The target was a putative transcriptional regulator from the Chryseobacterium group.

Target sequence: MERLMTDEEIVNAWDDICKVLNKEQDQLKHDILNHVGNKWSLFVIHALGIDGKMRFTNLENHIKGISQRMLTKCLRELERDGLILRTVHPEVPPKVEYAN

Starting minibinder sequence: SIFADYFLLVALLIGMKVAKDNPEALDAEEKQARRIYRSTKDPKVKALAKQVLEYIDELKKQN

This is the structural model for those sequences.
Amino acid sequence: MERLMTDEEIVNAWDDICKVLNKEQDQLKHDILNHVGNKWSLFVIHALGIDGKMRFTNLENHIKGISQRMLTKCLRELERDGLILRTVHPEVPPKVEYAN
Amino acid sequence: SIFADYFLLVALLIGMKVAKDNPEALDAEEKQARRIYRSTKDPKVKALAKQVLEYIDELKKQN
């Protein structure tokens, strides 16, 4: 997923998602809504899901238009919520990778 | 994790809006949804993955 989604596209995607998700998934819907208000979090999850584990610079290049500040924020929040794993490899300099 | 699988499936649904006219992109989406469908032990994740796969099939009929 490389191009930026408009606000209208995000709203329409959420309407379709609500039709797919059932009532028993209401708590999950709320948790996802916290991250979908930030479209970049969805792009990060999608990139890692489709292409596998990546370093920060790979994600930055993969997600057109994202700033380093925004990518850092998304990764921090996704790791905090347990949606991605951050692995530090003991190299010089350290190699940091992100994965679903 | 079960929650990460849910979030990826949601991201796949949104990604299909962009990919709907691109067969290679739809194949990549399907591959990941099918992987989750086959590997998950959580019946709710499995049900959502099935719904995602059915939606991909519908989009493919438009191409």

All structures were computer models, and every effect on binding was predicted from them rather than measured.

Given A11→N/Y55→R, the binder was predicted to bind far worse than the starting design, which remained the incumbent. Binder A11, in the first helix, had packed against target I45 and H46, whereas Y55 had made no consistent contact. The mutant could not be placed reliably. A larger, polar group at position 11 was the likelier cause, although the changes were not separated.

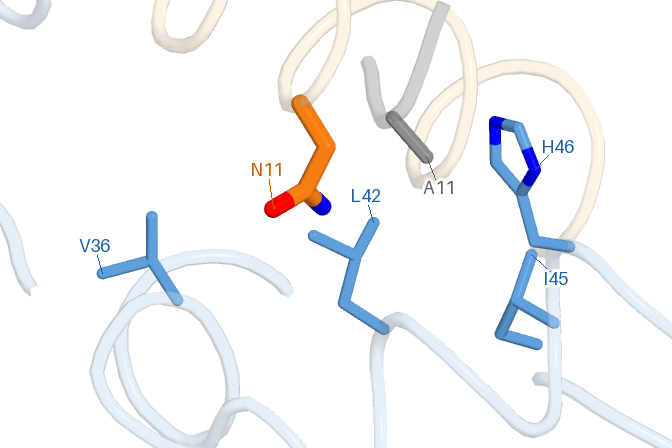
A11→N near target L42, I45 and H46, with the old side chain gray, the new one orange and target residues blue. In every panel, a dashed line is a polar contact in that particular model; the text goes by what most predictions agree on, which may be fewer bonds.

With F7→M, the modelled association improved, and this mutant became the incumbent. In the first helix, methionine kept the phenylalanine's contacts with target I32, H35, I45 and L83 but gave up L42 and L78, while binder Y6 gained target L21. A flexible hydrophobic chain may have fitted this largely nonpolar site more comfortably than a rigid ring.

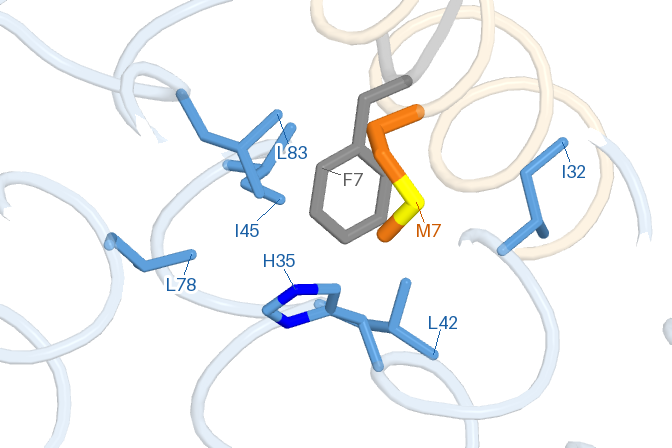
F7→M among target I32, H35, L42, I45, L78 and L83.

I14→Y/A28→E was expected to weaken the complex. At binder position 14, tyrosine kept target M5 and traded A13 for I10, L42 and F43; E28, in the second helix, still met target I50. Elsewhere, binder L12 lost target I50, V18 lost M5, and K17 lost its salt bridge to D16. The bulky ring may have displaced the helix, but the added charge could also have contributed.

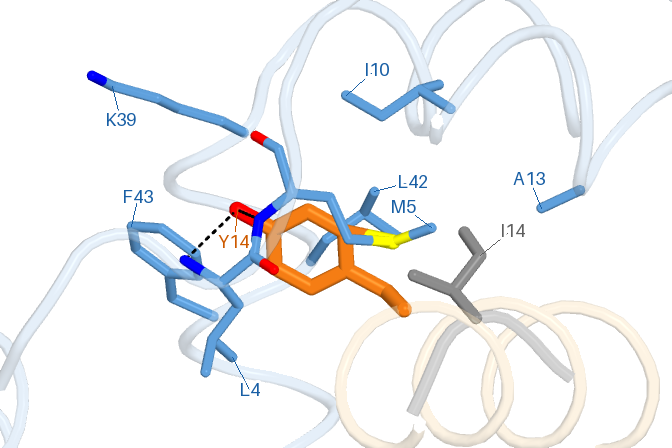
I14→Y near target M5, I10, A13, L42 and F43.

For V10→K/V18→L, the prediction was much poorer binding. Binder V10 had rested on target I17 and I32, and V18, further along the helix, on R3 and M5. No dependable arrangement emerged for the mutant. Burying a lysine between two isoleucines was plausibly costlier than the conservative leucine change.

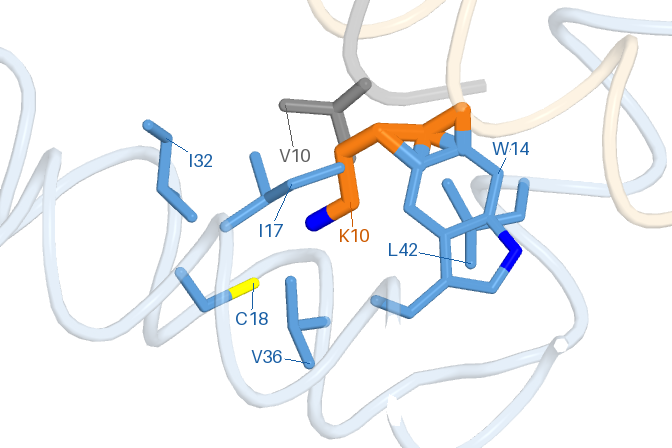
V10→K near target W14, I17, I32 and V36.

When L12→A/K44→Y was applied, computed binding weakened sharply, and the mutant's position on the target became uncertain. Binder L12 had lain against target I50, while K44, in the third helix, had only grazed E24. Shortening the leucine probably removed useful hydrophobic contact, though losing a positive charge near the glutamate may also have mattered.

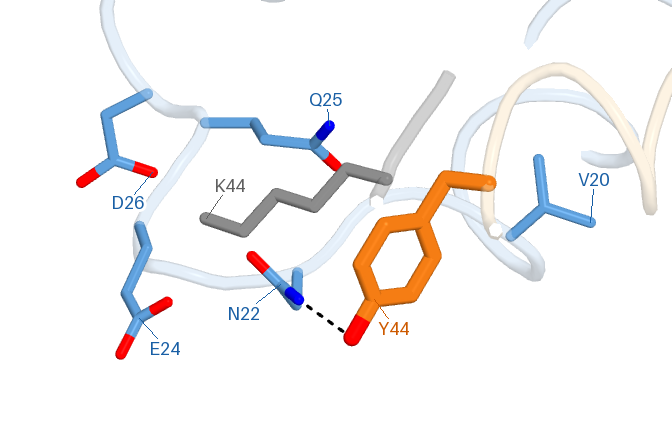
K44→Y near target V20, E24 and Q25.

Given M7→Q/L48→M, the binder was expected to bind much worse, and no trustworthy complex was modelled. Binder M7 had contacted target I32, H35, I45 and L83, and L48, in the third helix, had contacted V20. Glutamine resembles methionine in size, so its polar amide was a suspect, but it was not tested alone.

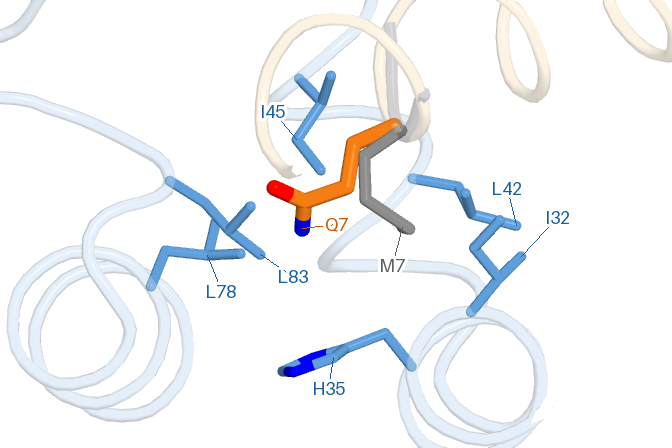
M7→Q, overlaid on the incumbent's pose, among target I32, H35, I45 and L83.

With E29→L, the predicted association deteriorated greatly. Binder E29, in the second helix, had both packed against target H46 and formed a hydrogen bond to it. The leucine mutant found no convincing placement, suggesting that hydrophobic bulk could not replace the polar interaction.

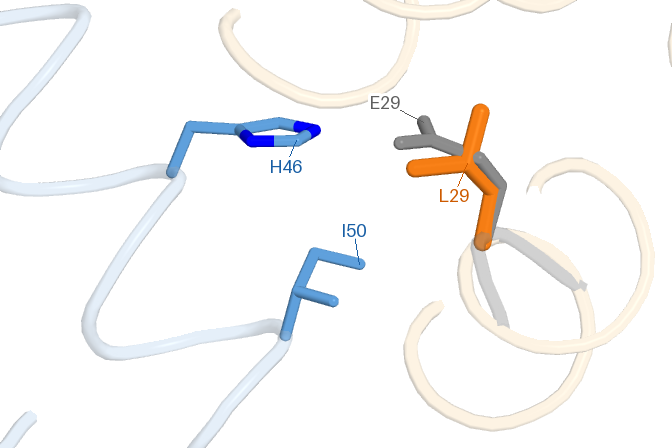
E29→L, overlaid on the incumbent's pose, beside target H46 and I50.

L12→V was expected to weaken the complex. Binder L12 had reached target I50, whereas valine merely brushed H46. Although equally nonpolar, the shorter side chain apparently could not span the gap.

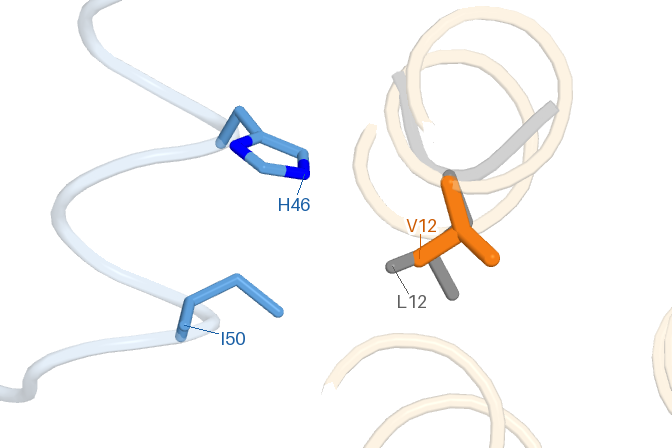
L12→V beside target H46 and I50.

For M7→Y/G15→A, the forecast was poorer binding. Binder Y7 retained target I32, H35 and L83 but lost I45, and A15 packed against H46, which glycine had scarcely reached. Contacts shifted along the helix, with gains at target W14 and R3, but binder Y6 lost target L21 and A11 lost H46. Added bulk at either position may have unsettled the fit.

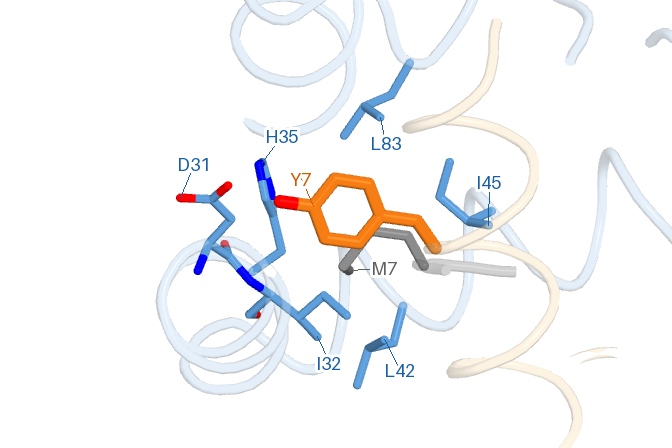
M7→Y among target I32, H35, I45 and L83.

When E29→D was applied, predicted binding fell steeply, with no well-defined complex. Aspartate preserved the binder's negative charge but was one methylene shorter. The hydrogen bond to target H46 therefore seemed to depend on reach as well as chemistry.

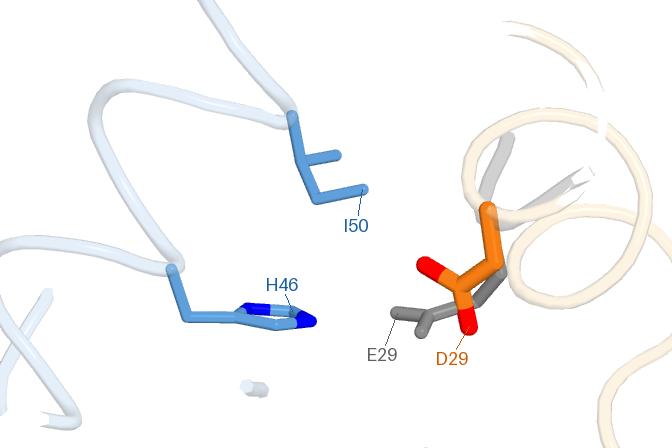
E29→D, overlaid on the incumbent's pose, beside target H46 and I50.

Given L13→W/K17→H, the binder was predicted to bind better, and both changes entered the incumbent. Binder L13 had contacted only target I17, whereas tryptophan spread across A13, D16 and I17. Binder H17 gave up the lysine's contact with target A13 and its salt bridge to D16, and only skimmed M5. The broad indole plausibly outweighed that loss, though neither change was isolated.

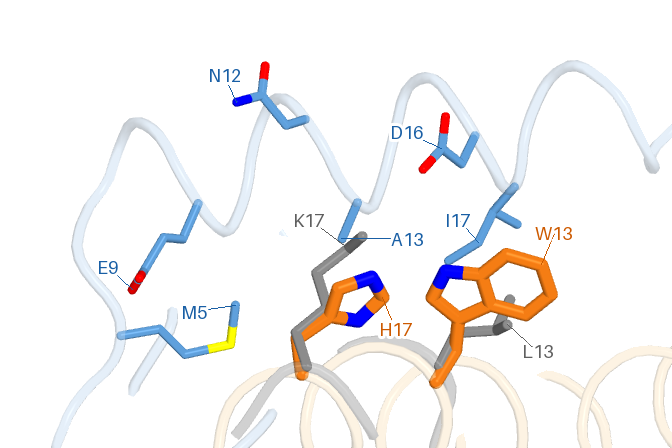
L13→W/K17→H near target M5, A13, D16 and I17.

With L12→Q, the modelled association deteriorated severely. Glutamine still reached target I50, but binder A28 lost its own contact with that residue, while binder H17 gained target A13. Length alone was apparently insufficient at position 12, perhaps because an amide made a poor partner for isoleucine.

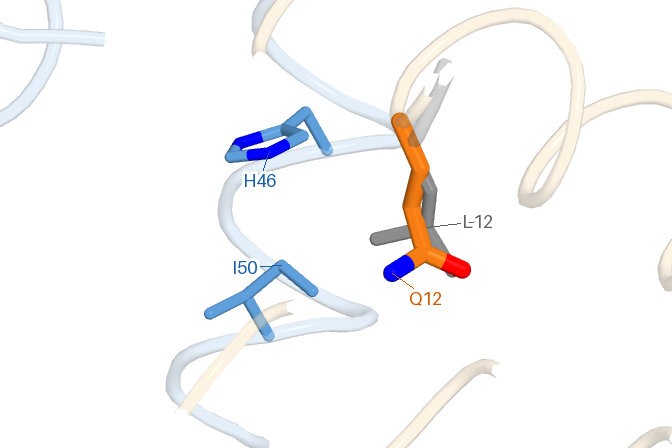
L12→Q beside target H46 and I50.

M7→S was expected to weaken the complex. Serine lost target H35 and made only glancing contact with I32, I45 and L83. Binder Y6 and L48 also lost contacts, although V10, W13 and H17 gained some. The small polar side chain probably left the hydrophobic site underfilled.

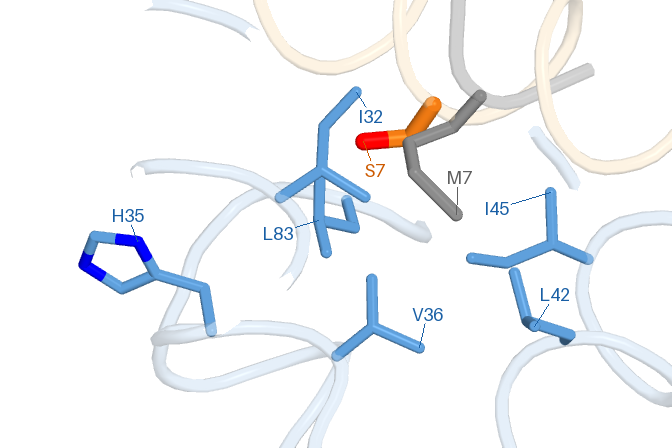
M7→S among target I32, H35, I45 and L83.

For A11→G/Q32→H, the prediction was far poorer binding, without a reliable binding mode. Binder A11 had sat against target I45 and H46, and Q32, in the second helix, against G49 and I50. Glycine removed a packing methyl group and tends to destabilize helices, while histidine introduced a rigid ring; either could have been responsible.

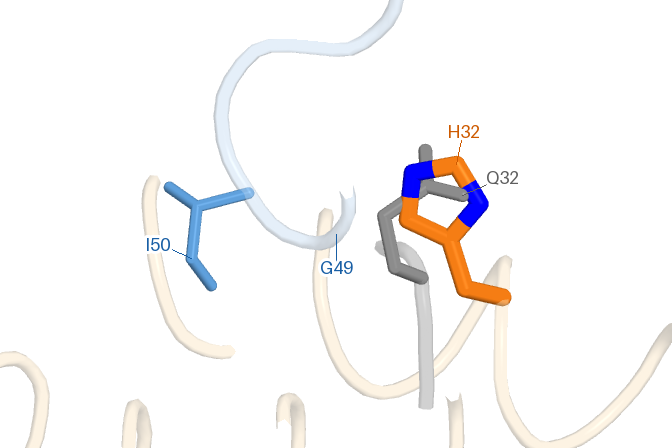
Q32→H beside target G49 and I50.

When A28→S was applied, computed binding weakened greatly. Serine touched target I50 as alanine had, and binder H17 gained target A13, so the contacts did not explain the decline. A hydroxyl beside the isoleucine may have been unfavorable.

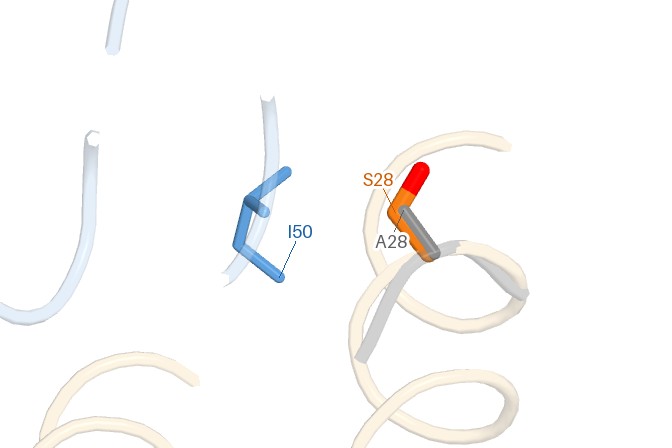
A28→S beside target I50.

Given M16→L/H17→A, the binder was predicted to bind better, and this mutant became the incumbent. Binder position 16 made no lasting target contact with either residue, while A17 packed against target E9, replacing histidine's marginal contact with M5. Binder V10, W13 and I14 gained target W14, V20 and I17, respectively, although L8 lost I45 and L48 lost V20. The two helix-favoring residues may together have seated the first helix better.

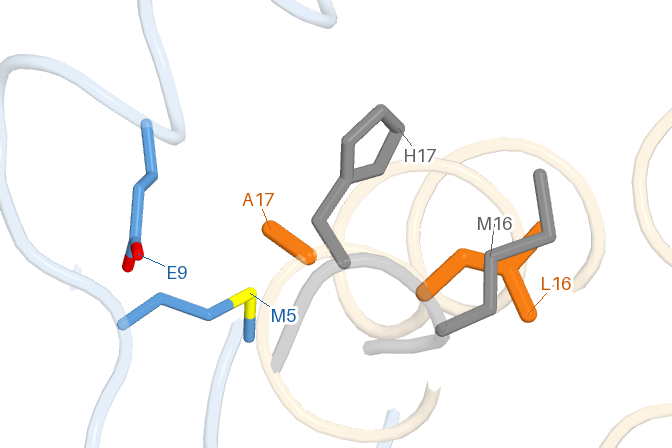
M16→L/H17→A near target M5 and E9.

With S1→I/E29→Q, the predicted association deteriorated markedly, and the mutant could not be positioned with confidence. Binder S1, at the chain's start, had hardly reached target G82, whereas E29 had hydrogen-bonded to H46 and packed against H46 and I50. Glutamine kept the length but not the charge, hinting that the carboxylate mattered, although the isoleucine's effect was unresolved.

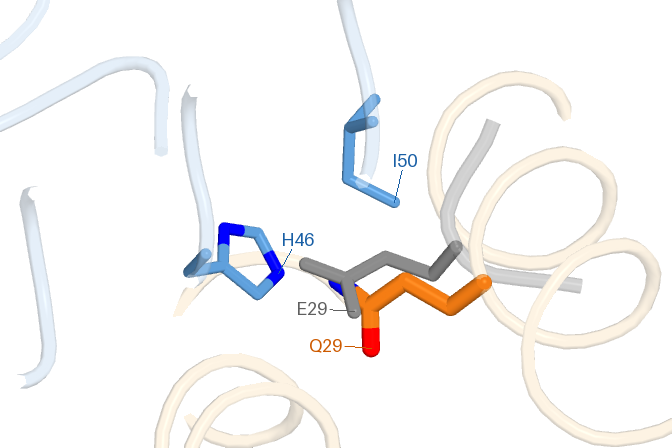
E29→Q beside target H46 and I50.

L12→D was expected to weaken the complex drastically, and no credible placement was found. A short, charged side chain replaced the binder leucine that had covered target I50, consistent with a need for both reach and nonpolar character there.

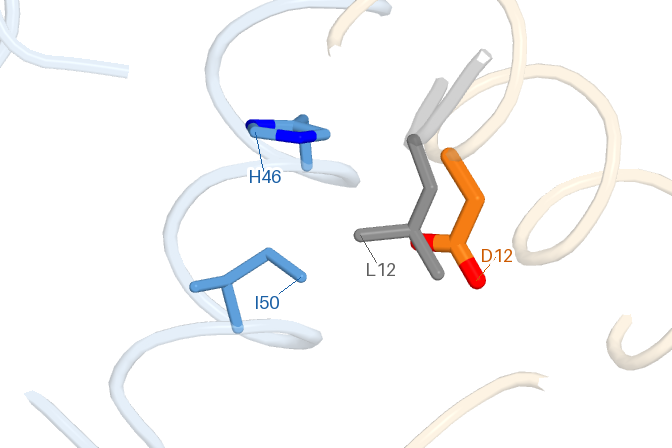
L12→D beside target H46 and I50.

The best design overall was the last incumbent, which differed from the start by F7→M/L13→W/M16→L/K17→A and was predicted to bind far better, with a confidently modelled interface.

Final sequence: SIFADYMLLVALWIGLAVAKDNPEALDAEEKQARRIYRSTKDPKVKALAKQVLEYIDELKKQN

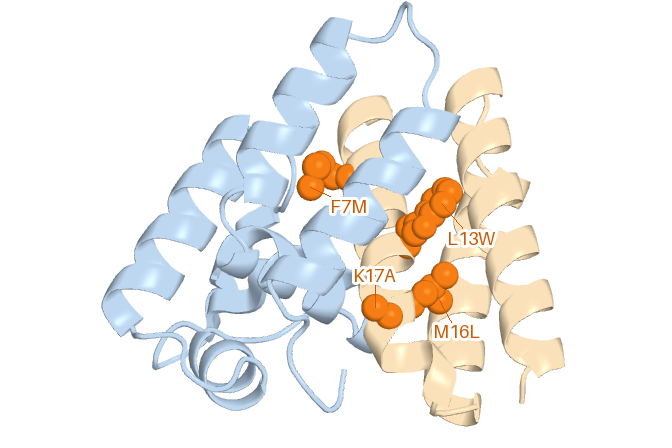
The final complex, with the target pale blue, the binder pale orange and side chains that differ from the start as orange spheres.

For this target, the predictions favored a largely hydrophobic first helix. Binder F3 and Y6 covered target L28 and I32, with Y6 also hydrogen-bonding to Q25, and V10 and I14 packed around target I17. Position 7 did best with flexible, nonpolar methionine against target I32, H35, I45 and L83. Alanine at 11 fitted against target I45 and H46. Tryptophan at 13 and alanine at 17 were favored, each as part of a paired change, and the starting salt bridge to target D16 appeared dispensable.

Around target H46 and I50, the predictions were especially strict: they favored leucine at binder position 12, alanine at 28 and the full-length carboxylate of glutamate at 29. They argued against shortening positions 7, 12 or 29 and against polar groups at 7, 12 or 28. On the weaker evidence of paired changes, they also discouraged a charge at 10, asparagine or glycine at 11, and tyrosine at 14.